Minibinder designs against ThiS

The target was the thiamine biosynthesis protein ThiS from Actinomycetota.

Target sequence: MPVVRLHGPLRKLAGGGEHRLDGATVVDLLGALERARPAVAGWILDERGHVRRHLNVFVAGDYAEEDTPVADGDRVDVLQSISGGD

Starting binder: LRELIEIWKEASKMNKEEAIPLFEKYLKKYQAMPESDTTITMRLALKNAIKALKEGKEFEFVMLGEDGFLYYFIVRADPSANPLVELRIEQ

The predicted pose of the binder on its target:
Amino acid sequence: MPVVRLHGPLRKLAGGGEHRLDGATVVDLLGALERARPAVAGWILDERGHVRRHLNVFVAGDYAEEDTPVADGDRVDVLQSISGGD
Amino acid sequence: LRELIEIWKEASKMNKEEAIPLFEKYLKKYQAMPESDTTITMRLALKNAIKALKEGKEFEFVMLGEDGFLYYFIVRADPSANPLVELRIEQ
Repeated sequence: MPVVRLHGPLRKLAGGGEHRLDGATVVDLLGALERARPAVAGWILDERGHVRRHLNVFVAGDYAEEDTPVADGDRVDVLQSISGGD
Repeated sequence: LRELIEIWKEASKMNKEEAIPLFEKYLKKYQAMPESDTTITMRLALKNAIKALKEGKEFEFVMLGEDGFLYYFIVRADPSANPLVELRIEQ
């Protein structure tokens, strides 16, 4: 299973920093996250189902786009920090 | 965020050949430190900025500061861009 790792405000809003979810691509995986955690719904994907432009998404440490394939065991990091001074 | 701002401001005055060693120096620093939200963020930003410079690709990393402003840490794909490395701030 891929693991979605949320940082900063998204971690608080989702009630945790790590979420095991199924999905073939970044956008599929993040859609599953929003369905599992309604509190973050609309904060990650826009109304058209695309990853919002102000989010930084990384797959296995490499900058990724919404259609990037995700393999089992991949770590997907989603960054949107409000307190980025620390 | 403060150190990343300083790094990008310094790099924005540099060409590709100068900026890459600067980013590599800071990446090495953060790779030697224990894993935390801060060190993960710095490693990801710096690793991908170096990759973008070497490959001639565009990279943009965004953070929201405590002041409410969005900080965009940019590497341009176009080698004729001036600056090639850019920090852009929006409210």

Every structure and binding outcome below came from computation, not measurement.

Design 1. R2->H + S12->A changed a binder loop residue that grazed target G85 and a helix 1 residue with no steady target contact. The design ranked better and became the parent, the best so far and the base for further substitutions. Neither new residue held a contact, while binder F61 and L64 stopped packing against target L79 and I82, respectively. The contacts did not explain the gain.

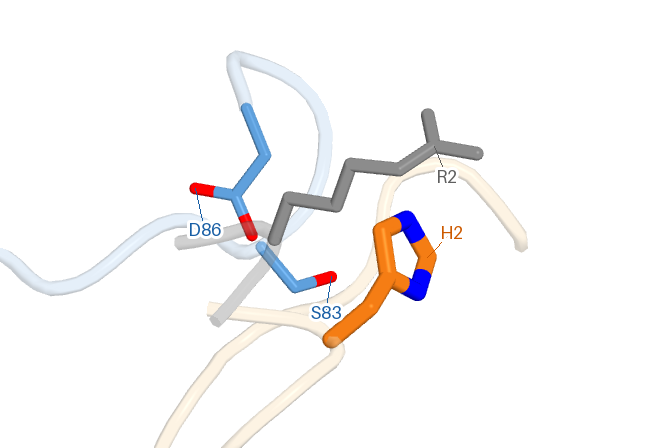
R2->H near target S83 and D86, with the old side chain gray, the new one orange and target residues blue. These views use one predicted model apiece and draw its polar contacts as dashes; the text goes by what most predictions agree on, which may be fewer bonds.

Design 2. E60->N + G65->S altered strand 1, where E60 made a backbone hydrogen bond to target Y63 and G65 brushed target S83. The result was a predicted gain, and both substitutions were kept. The contacts of both positions were unchanged. Removing a negative charge near target D62 may have helped, but neither substitution was tested alone.

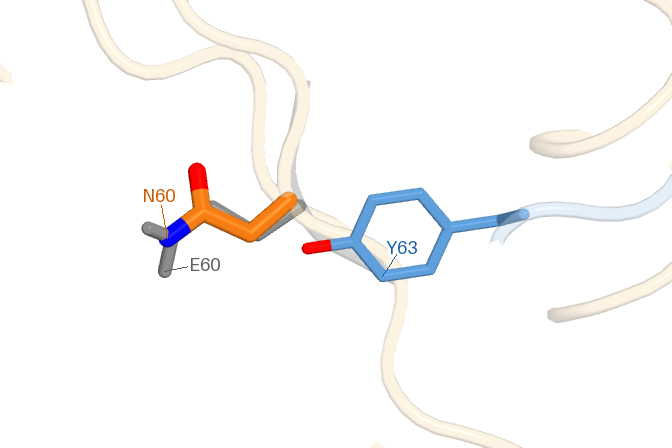
E60->N beside target Y63.

Design 3. In D37->E + N60->E + L70->K, the original helix 3 aspartate had hydrogen-bonded to the target G8 backbone and formed a salt bridge with target R11. N60 had bonded to target Y63, and L70 in strand 2 had lightly touched target R53 and H54. This design ranked worse and was dropped. E37 kept only the salt bridge, while E60 and K70 had no steady contacts. The lost hydrogen bonds or the restored charge at position 60 could have been responsible.

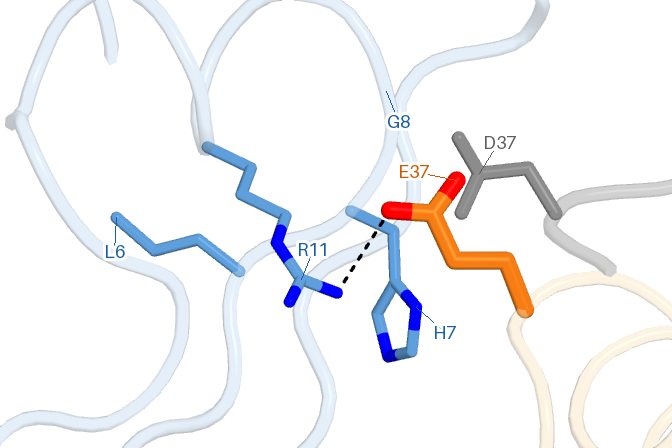
D37->E with target H7, G8 and R11.

Design 4. L44->D + N48->D + M63->F replaced three interface residues. In helix 3, L44 lay against target F58 and G61, while N48 met target F58, D62 and Y63 and hydrogen-bonded to the G61 and Y63 backbone. M63 in strand 1 touched target S81 and S83. A large predicted loss left the parent in place. No reliable binding arrangement emerged, plausibly because two carboxylates were ill suited to a partly hydrophobic patch flanked by target D62 and D77.

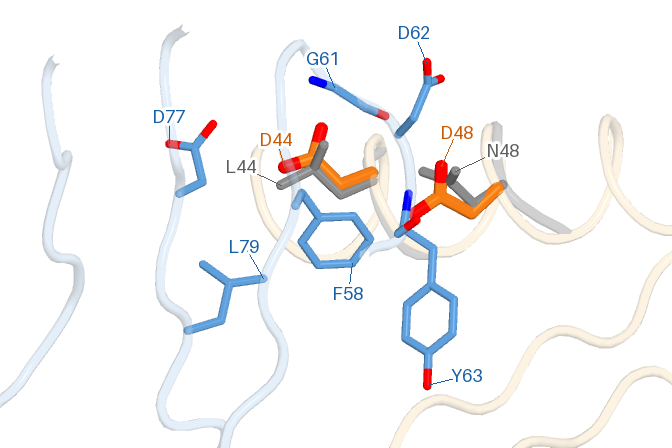
N48->D + L44->D laid onto the parent's pose, with target F58, G61, D62, Y63 and D77.

Design 5. L1->F + F61->W + V62->Q involved the binder's first residue, which grazed target S81, and two in strand 1. F61 rested against target N56, F58 and S81, and V62 touched target H54 and made a backbone hydrogen bond to target N56. The combination was predicted to be strongly deleterious and was discarded. The binder could not be placed with confidence, so crowding by the larger side chains was only a possible cause.

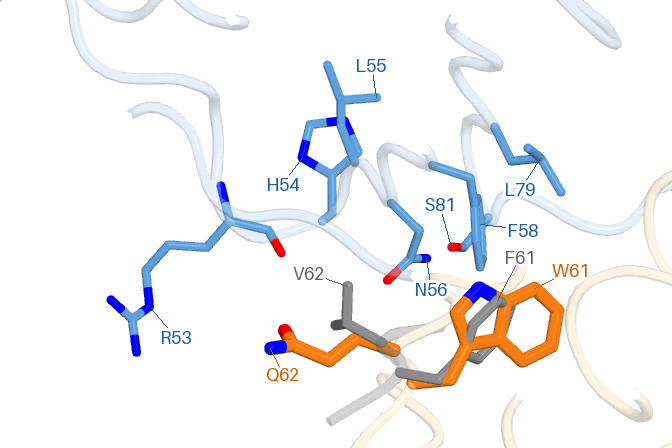
V62->Q + F61->W with target H54, N56, F58 and S81.

Design 6. F61->Y + L70->N added a hydroxyl to the ring facing target N56, F58 and S81, and replaced the leucine beside target R53 and H54. The pair was predicted to be neutral and was not kept. Y61 preserved the packing and hydrogen-bonded to target S81, while N70 made no steady contact. Binder D37 gained a hydrogen bond to target H7, but binder Y72 and E90 lost their links to target R53, so the changes may have offset each other.

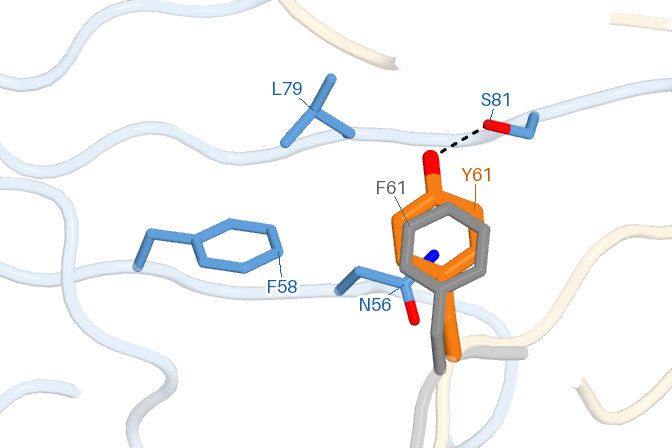
F61->Y among target N56, F58, L79 and S81.

Design 7. Before N60->Q + M63->L + E66->G, N60 had its backbone bond to target Y63, M63 met target S81 and S83, and loop residue E66 lay against target G84. The design ranked about level with the parent, which stayed. L63 added packing against target I82 and G66 bonded backbone to backbone with target S83. Those additions were perhaps cancelled out, as Q60 only skimmed target N56 and Y63 and binder Y72 lost its bond to target R53.

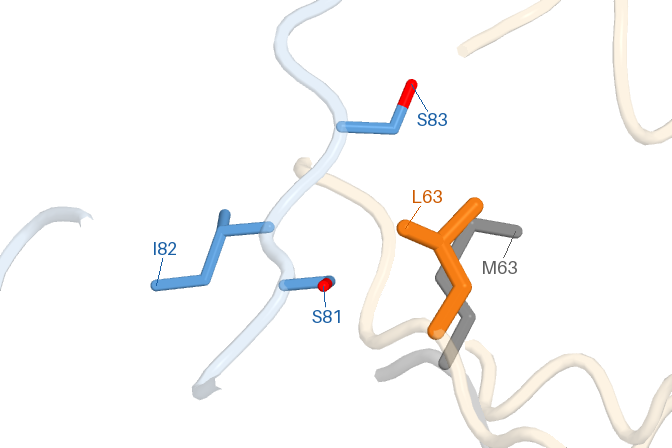
M63->L beside target S81, I82 and S83.

Design 8. L70->T + S80->N exchanged the leucine that brushed target R53 and H54 and a binder loop serine with no lasting contact. Together they were expected to help, and the design became the parent. Neither new residue engaged the target steadily, and binder Y72 and E90 lost their hydrogen bond and salt bridge to target R53. Those links appeared dispensable, but the contacts offered no reason for the gain.

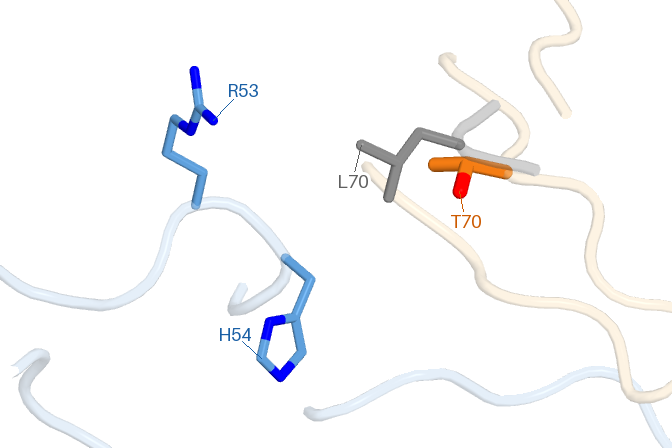
L70->T near target R53 and H54.

Design 9. I40->T + A49->G + F73->L shrank two residues in helix 3 and one in strand 2. Only I40 had steadily touched the target, at H7. The set was predicted to be beneficial and was carried forward. T40 still lay against target H7, binder E35 gained a salt bridge with target R75, and binder M63 left target S81. A smaller, polar residue may have suited this charged edge of the site, though its effect was not isolated.

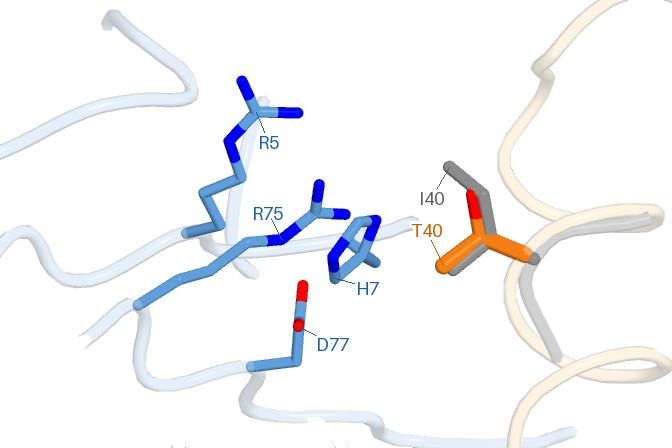
I40->T with target R5, H7, R75 and D77.

Design 10. D37->Q + E58->L removed two binder charges. D37 had hydrogen bonds to target H7 and G8 and a salt bridge with target R11, whereas loop residue E58 barely reached target Y63. The ranking hardly moved, and the parent was retained. Q37 only brushed those three partners, L58 stayed marginal, and binder E35 lost target R75. New packing of binder L44 against target L79 may have compensated, or the aspartate's bonds may have been worth less than they appeared.

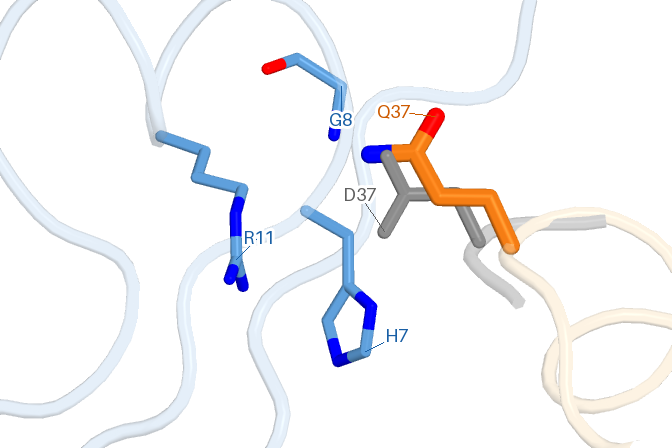
D37->Q beside target H7, G8 and R11.

Design 11. L1->Y + H2->F + F61->W introduced larger aromatic side chains. L1 had packed against target S81, H2 had grazed target S83, and F61 had sat among target N56, F58, L79 and S81. The design ranked far worse and was dropped. Y1 moved to target I82, and F2 had no steady contact. W61 hydrogen-bonded to target S81 but lost target F58 and L79, suggesting, in line with design 5, that tryptophan fitted this hydrophobic patch poorly.

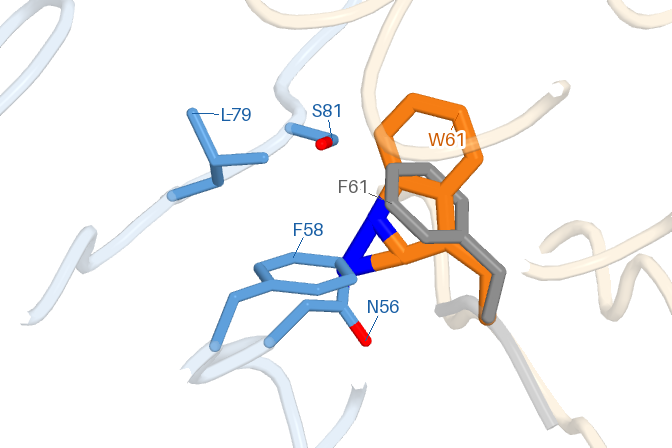
F61->W among target N56, F58, L79 and S81.

Design 12. I5->Q + L44->Y + L64->Q changed a helix 1 residue skimming target S83, the leucine on target F58, G61 and D77, and a strand 1 leucine that touched target H54 and paired with the S81 and S83 backbone. The substitutions were expected to hurt and were not adopted. Q64 kept its contacts, and Q5 and Y44 added hydrogen bonds to target S83 and D77, respectively. However, binder E35 lost target R75 and binder F61 lost target L79, possibly because the bulky tyrosine disturbed the fit.

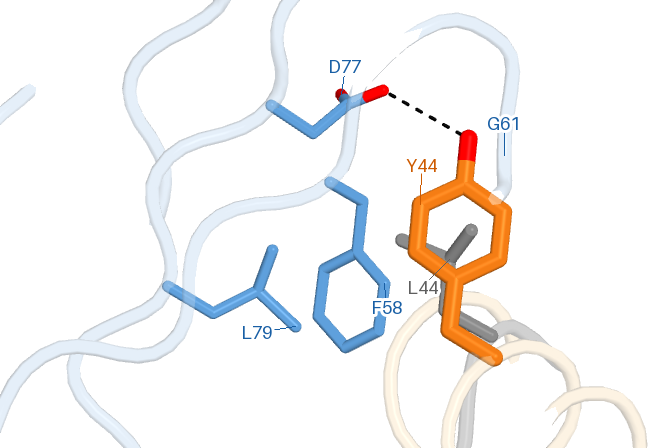
L44->Y with target F58, G61, D77 and L79.

Design 13. L1->S + E66->K replaced loop residues that rested against target S81 and G85, respectively. A predicted gain made this the new parent. S1 formed a backbone hydrogen bond to target D86, K66 paired with the backbone of target S83, and binder M63 shifted from target S83 to S81. The extra bonds to the target's tail may have helped, as may swapping a negative charge for a positive one near its acidic end.

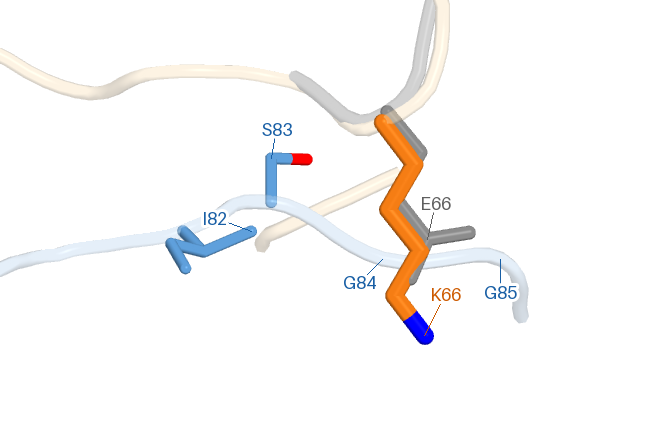
E66->K along target I82, S83, G84 and G85.

Design 14. L44->S + V62->S put serines in place of the leucine on target F58, G61 and D77 and the valine beside target H54 and N56. The predicted loss was large, so neither was kept. S62 added hydrogen bonds to target H54 and N56, but S44 retained only target F58. Binder T41 and F59 also came away from target L79 and F58, respectively. The polar bonds probably could not make up for the lost hydrophobic packing.

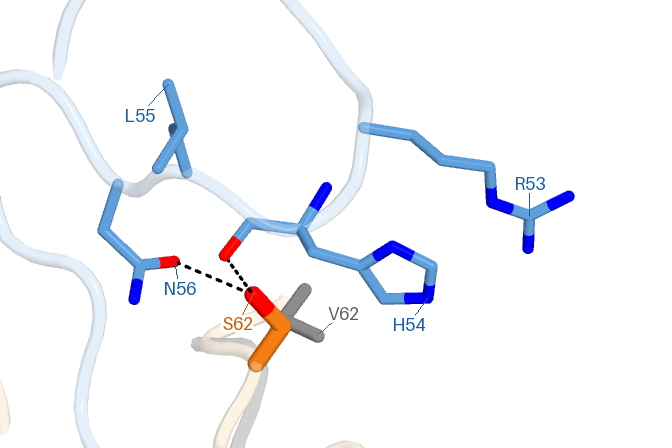
V62->S with target R53, H54, L55 and N56.

Design 15. L44->S + V62->I again shortened the leucine on target F58, G61 and D77, this time enlarging the valine next to target H54 and N56. It ranked far worse than the parent and was set aside. I62 preserved the valine's contacts, whereas S44 reached only target F58 and binder T41 lost target L79. As the substitution shared with design 14, L44->S was the likeliest cause of both losses.

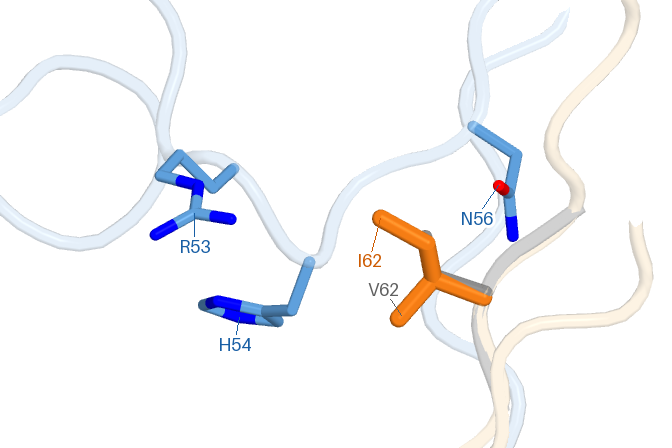
V62->I near target R53, H54 and N56.

Design 16. K47->I + N48->L made two helix 3 residues hydrophobic. K47 had a salt bridge with target D62 and a hydrogen bond to the target G61 backbone. N48 bonded to the backbone of target G61 and Y63 while packing against target F58, D62 and Y63. The pair was predicted to be strongly deleterious and was rejected. I47 lost contact, L48 merely packed against target F58 and G61, and the binder shifted, gaining some packing elsewhere but losing both salt bridges of its E35. This target loop apparently needed hydrogen-bonding partners.

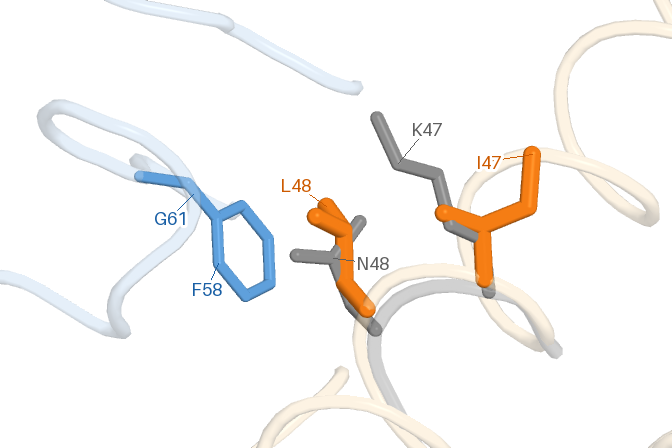
N48->L + K47->I near target F58 and G61, with the parent laid onto the new pose.

Design 17. K51->S + E58->L replaced a helix 3 lysine salt-bridged to target D62 and the glutamate grazing target Y63. It was predicted to be neutral, and the parent stood. S51 made no steady contact, L58 remained peripheral, and binder M63 regained target S83. The salt bridge seemed expendable, perhaps because binder K47 also paired with target D62.

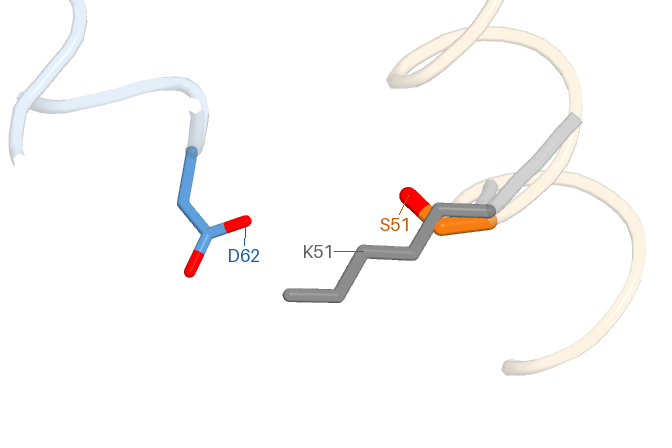
K51->S beside target D62.

Design 18. F61->Y + S65->V altered the ring on target N56, F58, L79 and S81 and a strand 1 serine that brushed target S83. The design ranked worse and was not kept. V65 gained backbone hydrogen bonds with target I82 and G84, but Y61 lost target L79 and S81, and binder F59, M63 and L64 each lost packing. Looser packing along the strand was a likely cause. Since tyrosine had been tolerated in design 6, the valine or the changed parent may have mattered.

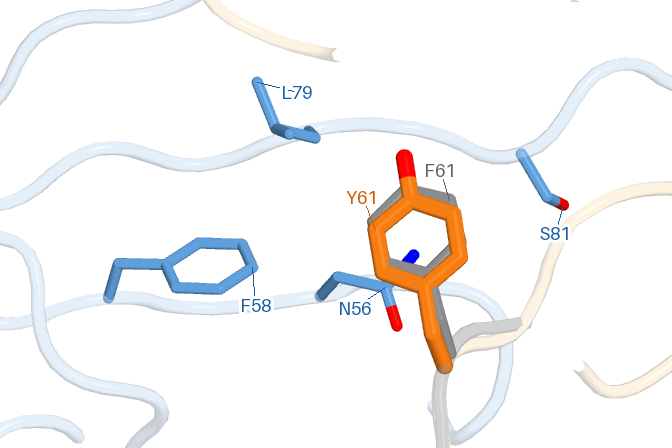
F61->Y with target N56, F58, L79 and S81.

The best overall was design 13, which ranked far better than the start. It carried L1->S + R2->H + S12->A + I40->T + A49->G + E60->N + G65->S + E66->K + L70->T + F73->L + S80->N, and its interface was predicted with confidence.

Final binder: SHELIEIWKEAAKMNKEEAIPLFEKYLKKYQAMPESDTTTTMRLALKNGIKALKEGKEFNFVMLSKDGFTYYLIVRADPNANPLVELRIEQ

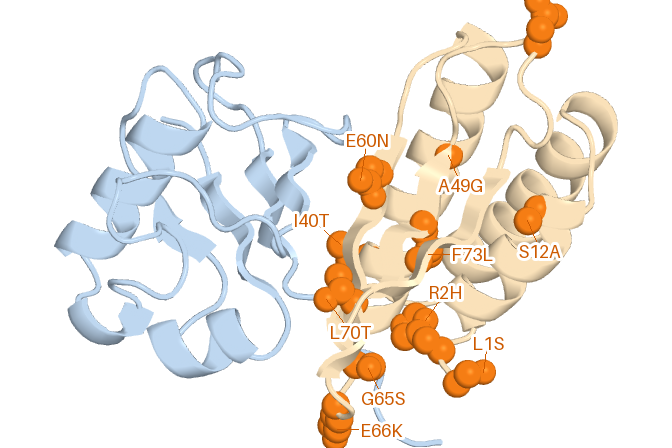
The final complex, with the target pale blue, the binder pale orange and side chains that differ from the start as orange spheres.

The predictions favored a binder that covered the target's F58 and L79 patch with a medium hydrophobic side chain at position 44 and a phenyl ring at 61. Beside these, they favored polar residues, K47 and N48, to bond with the target's loop from G61 to Y63. Binder positions 60, 62, 64 and 66 supplied backbone hydrogen bonds to target Y63, N56, S81 and S83, and the better designs had shed the acidic side chains at 60 and 66. At the edge, binder E35, D37 and T40 met target R5, R75, R11 and H7, although the charge at 37, like that at 51, appeared optional.

The predictions disfavored designs with a small polar, acidic or bulky aromatic residue at binder position 44, tryptophan at 61, or hydrophobic residues at both 47 and 48, though each of these came in a combination of substitutions. Added hydrogen bonds were generally not expected to help when they came at the cost of central packing.